# Fitting a minibinder to a zinc ribbon protein

How can a helix grip a surface where oily side chains lie beside acidic ones and flexible-looking loops? It has to cover the nonpolar parts without stranding polar groups away from water. That is the problem this putative zinc ribbon domain-containing protein poses for a 92-residue minibinder. Every structure and outcome here is an unverified prediction from a model, not a measurement.

Target sequence: MEICSACSMPLDNEGFVSLRKDGYVFCIYCVNENKEIKSCEDIFEGGIQYFINEEHFTRDYAEKVVRKNMYILPYWQNNPAACLEGDMLTDEEFQNLFKTS

Starting binder: MAEEEIRRHPRAYRILRRAIRRIRSGRLRPSGRQFFLSFLYLKAREEVREQIRRELAGRGLSEEEIERLVDAAMERLLERFMRELREALAAQ

Each candidate is compared with the parent sequence, the best design so far. Target residues are always labelled as such; all others belong to the binder.

## Helix 3 and its surroundings

Consider Arg33→Ile + Gln34→Phe + Ser38→Asn. Arg33 touches target Tyr29, Gln34 meets target Cys7, Met9 and Tyr29, and Ser38 hydrogen-bonds to target Ser8. If only gains in binding count, does this candidate qualify?

Result: It doesn't; predicted binding drops sharply. The binder shifts, Ile33 moves to target Tyr50, and Asn38 loses the hydrogen bond. Phe34 adds target Pro10, but no change can be judged alone.

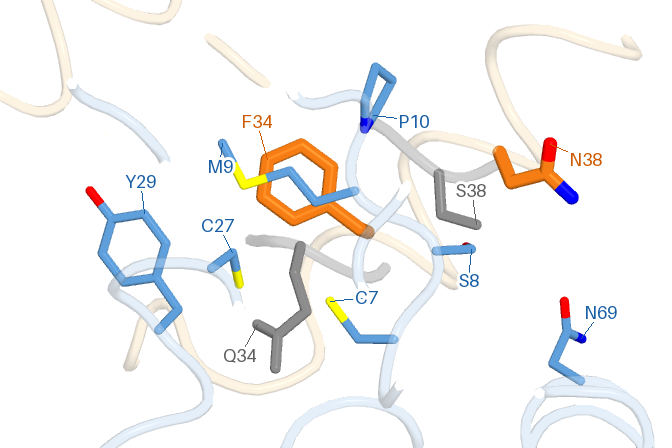
Gln34→Phe and Ser38→Asn near target Ser8, Met9 and Tyr29, with old side chains gray, new ones orange and target residues blue. In every panel, a dashed line is a polar contact in that particular model; some don't hold up in repeat predictions, and the text doesn't count them.

In Arg27→Leu + Gly32→Pro + Glu46→Arg, the original Arg27 grazes target Glu54, Gly32 skims target Gly46 and Tyr50, and Glu46 lies against target Phe98 and Lys99. Stronger binder, weaker binder or no change?

Result: A much weaker binder, by prediction. Pro32 meets target Tyr50, Leu27 has no lasting partner, and Arg46 keeps the old neighbours. Removing positive charge near a glutamate and adding it beside a lysine may both hurt.

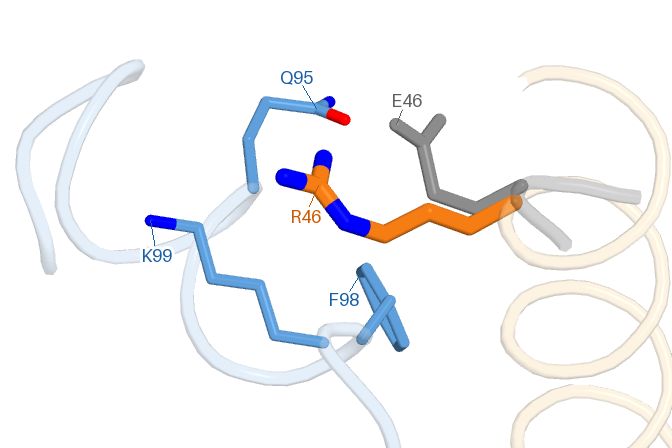
Glu46→Arg beside target Phe98 and Lys99.

Phe35 nestles among target Cys7, Ile43, Gly47, Tyr50, Val66 and Met70, and Phe39 among target Phe51, Val65, Asn69, Phe94, Leu97 and Phe98. Arg86 forms salt bridges with target Asp12 and Glu14. Does Phe35→His + Phe39→Ile + Arg86→Met help or harm?

Result: It harms predicted binding greatly. His35 retains only target Gly47, Ile39 only target Phe51 and Phe98, and the salt bridges vanish. Lost packing and lost charge pairing could each contribute.

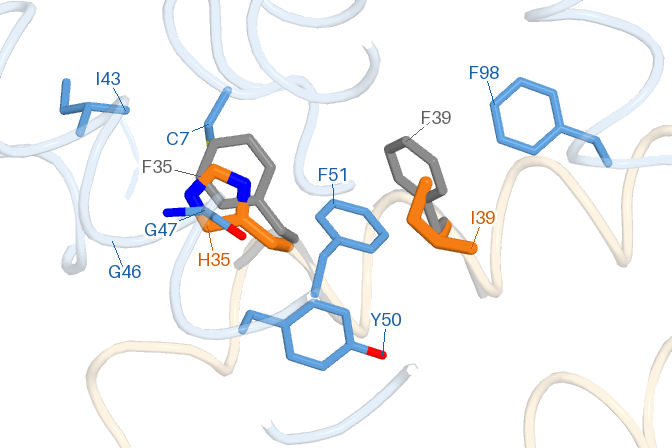
Phe35→His and Phe39→Ile among target Gly47, Tyr50, Phe51 and Phe98.

Arg29, in the loop before helix 3, rests on target Asn53. Is Arg29→Glu an improvement?

Result: No, it is a predicted step backward. Glu29 makes no sustained contact, and its negative charge may be unwelcome near target Glu54 and Glu55.

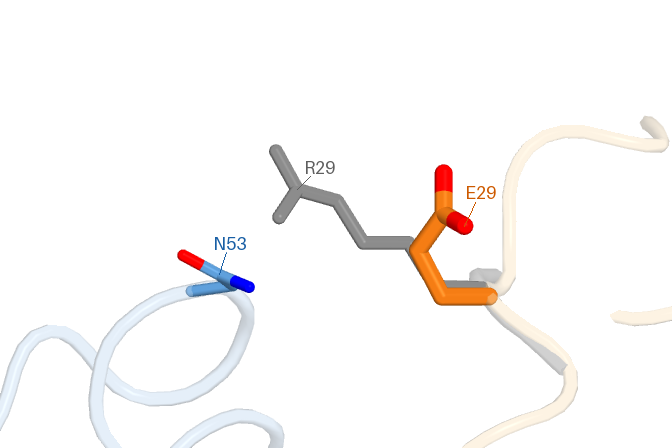
Arg29→Glu near target Asn53.

Ser38→Met removes the hydroxyl that bonds to target Ser8. Does it bind more strongly or more weakly?

Result: Neither; it is predicted to be on par. Met38 lies against target Ser8 and Phe98, perhaps trading a hydrogen bond for comparable packing. The starting design remains the parent sequence.

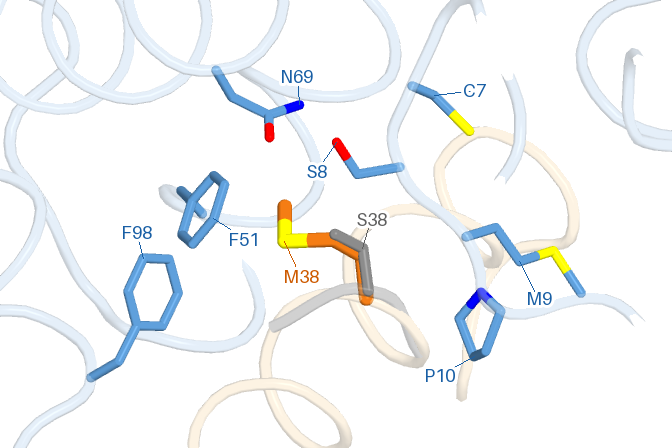
Ser38→Met near target Ser8 and Phe98.

Now take Gly32→Gln + Phe36→Ser + Phe39→Tyr. Gly32 only brushes the target, Phe36 leans on target Tyr50, and Phe39 sits by target Phe51, Leu97 and Phe98. Does this earn a place by improving binding?

Result: It does; predicted binding rises, and this becomes the parent sequence. Gln32 covers target Gln49 and Tyr50, Ser36 still touches target Tyr50, and Tyr39 now reaches target Tyr50 and Glu55. Arg22 gains hydrogen bonds to target Tyr50 and the target Glu54 backbone, while Arg27 pairs with that glutamate. A smaller residue at 36 may let this region settle closer, though the changes are not tested separately.

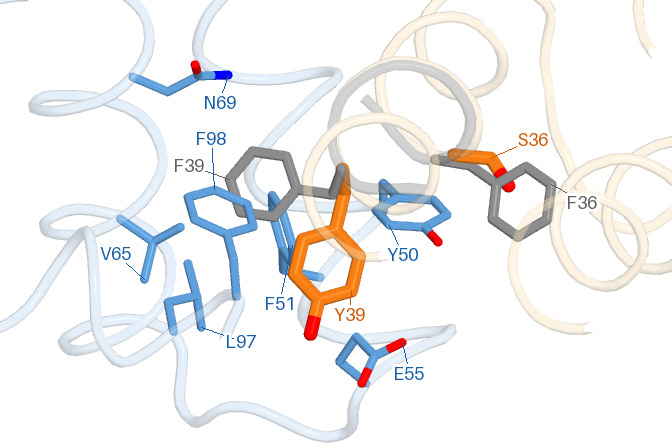
Phe39→Tyr and Phe36→Ser near target Tyr50, Phe51, Glu55 and Phe98.

## Helix 4 and the target's N-terminal loop

Met82 touches target Asp12 and Phe16. Where does Met82→Phe belong: stronger, weaker or unchanged?

Result: Stronger, in the model, so it joins the parent sequence. Phe82 keeps those neighbours and adds target Pro10 and Leu11. Its broad, rigid ring probably covers this loop better than a slender methionine.

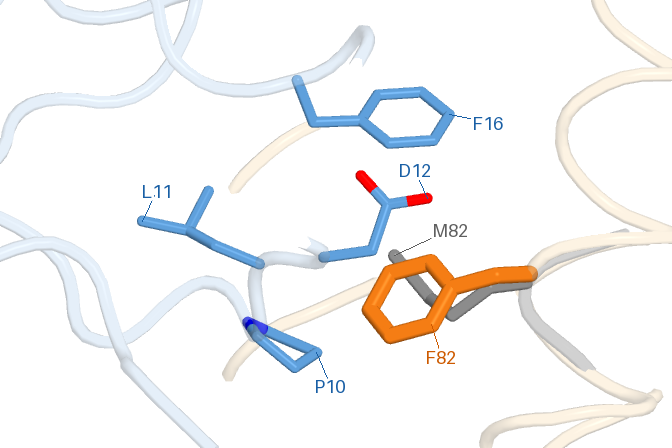
Met82→Phe beside target Pro10, Leu11, Asp12 and Phe16.

## Along the length of helix 3

Arg33 lies against target Tyr29. Is Arg33→Tyr helpful or harmful?

Result: Harmful to predicted binding. Tyr33 touches the same ring, while Arg22 and Lys43 lose hydrogen bonds to the target backbone. Arginine's charge may suit an aromatic neighbour, but the contacts leave the cause unclear.

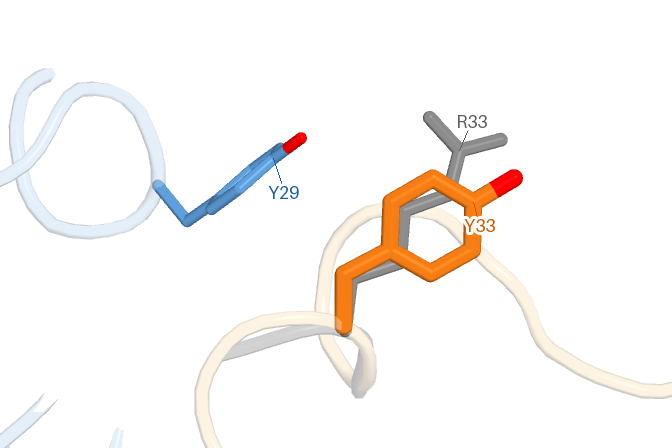
Arg33→Tyr beside target Tyr29.

Leu56 has no persistent contact with the target. Does Leu56→Tyr improve on the parent sequence?

Result: No, the prediction is level. Tyr56 also stays clear of the target, which likely explains the indifference.

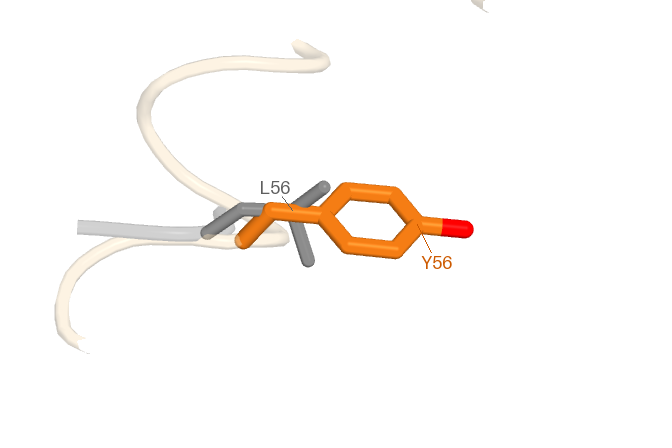
Leu56→Tyr, with no target residue close enough to draw.

Gln34 meets target Cys7, Met9 and Tyr29. Is Gln34→Pro the stronger or the weaker binder?

Result: Neither, as modelled. Pro34 keeps the same partners. Proline often disrupts helices, but is probably tolerated this near the start of one.

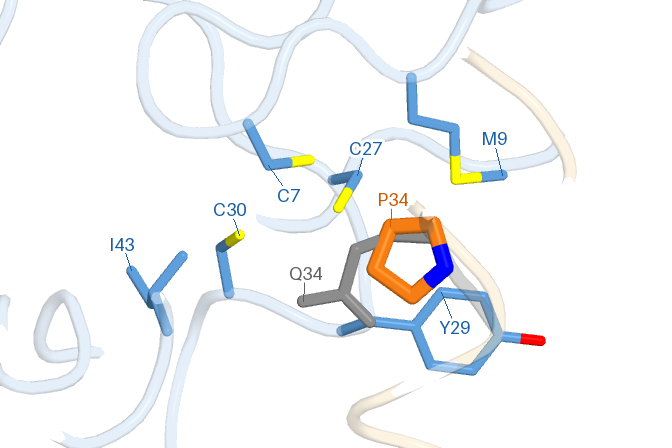
Gln34→Pro near target Cys7, Met9 and Tyr29.

Leu37 touches target Met9, Ser38 now bonds to the target Cys7 backbone, and Tyr39 contacts target Tyr50, Phe51, Glu55, Leu97 and Phe98. Does Leu37→Ile + Ser38→Met + Tyr39→Phe qualify as a gain?

Result: It doesn't; predicted binding is flat. Ile37 adds target Pro10, and Met38 exchanges its hydrogen bond for packing on target Met9 and Asn69. Phe39 keeps tyrosine's partners, suggesting that the ring matters more than the hydroxyl.

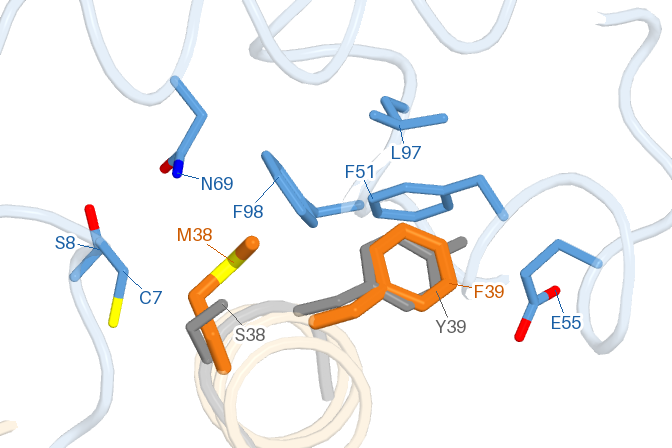
Tyr39→Phe and Ser38→Met among target Ser8, Phe51, Asn69 and Phe98.

Ser38→Met alone, on the current parent sequence, replaces the serine bonded to the target Cys7 backbone. Stronger, weaker or no change?

Result: No predicted change. Met38 touches target Ser8, Phe51 and Asn69, again apparently offsetting the lost bond.

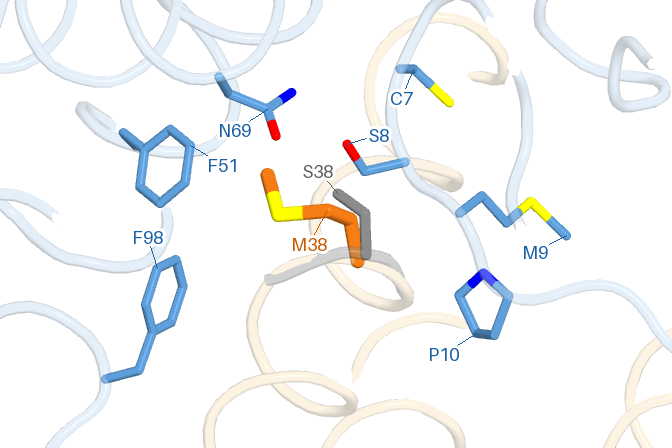
Ser38→Met near target Ser8, Phe51 and Asn69.

## Where helices 3 and 4 meet the target

Tyr41 rests on target Met1 and Pro10, Leu78 touches target Met1, and Phe81 grazes target Pro10. Does Tyr41→Asp + Leu78→Val + Phe81→Ile help or harm?

Result: It harms predicted binding severely. The model cannot place the binder reliably, so new contacts are unknown. Shrinking these side chains and introducing a charge may spoil a nonpolar patch or the binder's own fold.

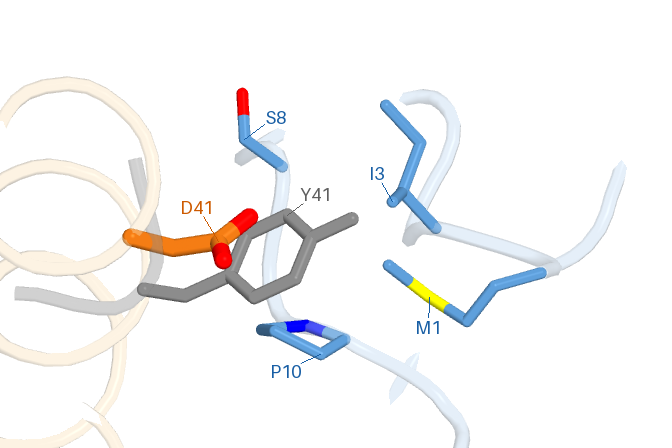
Tyr41→Asp near target Met1, Ile3 and Pro10.

## Facing the target helix around Gly47

Phe35 fits among target Cys7, Ile43, Gly46, Gly47, Tyr50 and Val66. Is Phe35→His by itself an improvement?

Result: No, it is predicted to be on par. His35 loses target Cys7 and Val66 but hydrogen-bonds to the backbone of target Ile43 and Gly47, which plausibly compensates. Its earlier poor showing may reflect the accompanying changes or the different parent sequence.

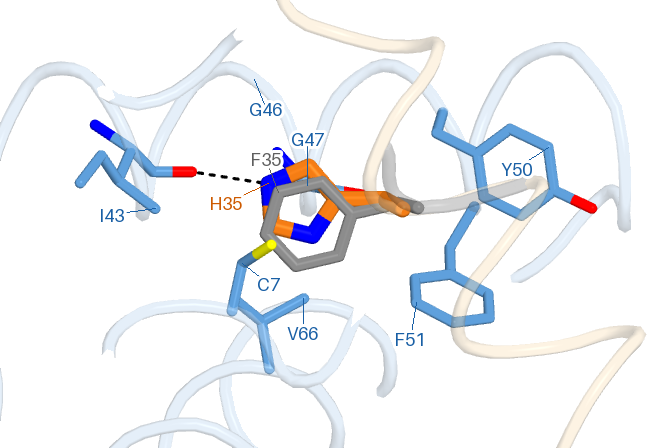
Phe35→His beside target Ile43, Gly46, Gly47 and Tyr50.

Gln32 lies across target Gln49 and Tyr50. Does Gln32→Tyr bind more strongly or more weakly?

Result: Far more weakly, by prediction. Tyr32 keeps those neighbours, while Ser38 and Lys43 lose hydrogen bonds to the target backbone. Neutral candidates lose these too, so the contacts do not explain the drop; the ring may simply be too bulky.

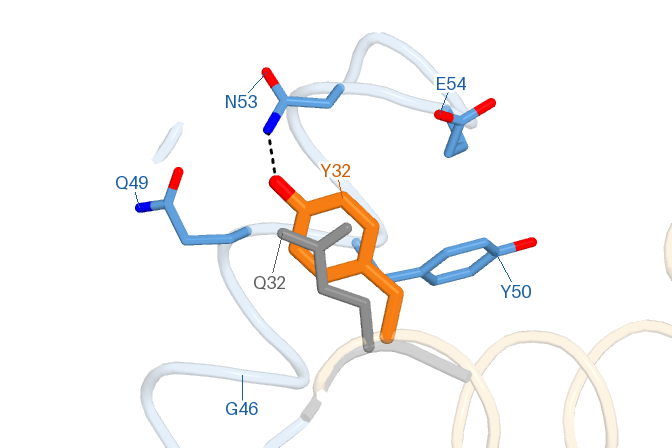
Gln32→Tyr beside target Gln49 and Tyr50.

Ser31 sits just at the edge of contact with target Gly46 and Gly47. Does Ser31→Gln make the cut?

Result: It doesn't; predicted binding falls. Gln31 presses on target Gly46, and Leu28 loses target Tyr50. The longer side chain may crowd the approach, or cap the helix less well than serine.

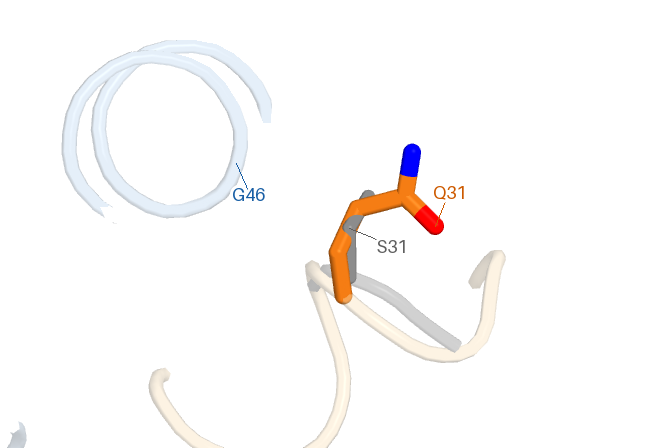
Ser31→Gln beside target Gly46.

## What this target wants

The best design carries Gly32→Gln + Phe36→Ser + Phe39→Tyr + Met82→Phe. It is predicted to bind far better than the start, with a confidently modelled interface.

Final binder: MAEEEIRRHPRAYRILRRAIRRIRSGRLRPSQRQFSLSYLYLKAREEVREQIRRELAGRGLSEEEIERLVDAAMERLLERFFRELREALAAQ

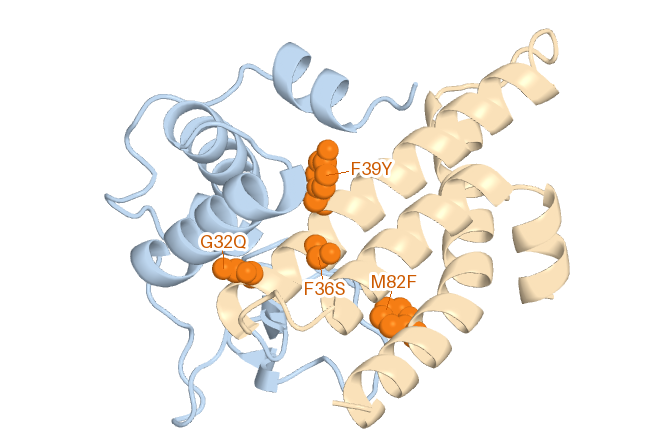
The final complex, with the target pale blue, the binder pale orange and side chains that differ from the start as orange spheres.

The predictions favor rings at the main anchors: phenylalanine or histidine at 35 against the target's glycine-bearing helix, tyrosine or phenylalanine at 39 by target Phe51 and Phe98, and phenylalanine at 82 over target Pro10, Leu11 and Phe16. They also favor keeping the large side chains at 41, 78 and 81, though these are tested only together.

Around these anchors, the best model pairs Arg22 and Arg27 with target Glu54, and Arg86 with target Asp12. It has glutamine at 32 and serine at 31 and 36. Position 34 tolerates proline, 38 accepts serine or methionine, and 56 lies outside the interface.

The predictions argue against glutamate at 29, glutamine at 31 and tyrosine at 32 or 33. Extra bulk appears to pay where it covers more nonpolar surface, as at 82, but not at the start of helix 3.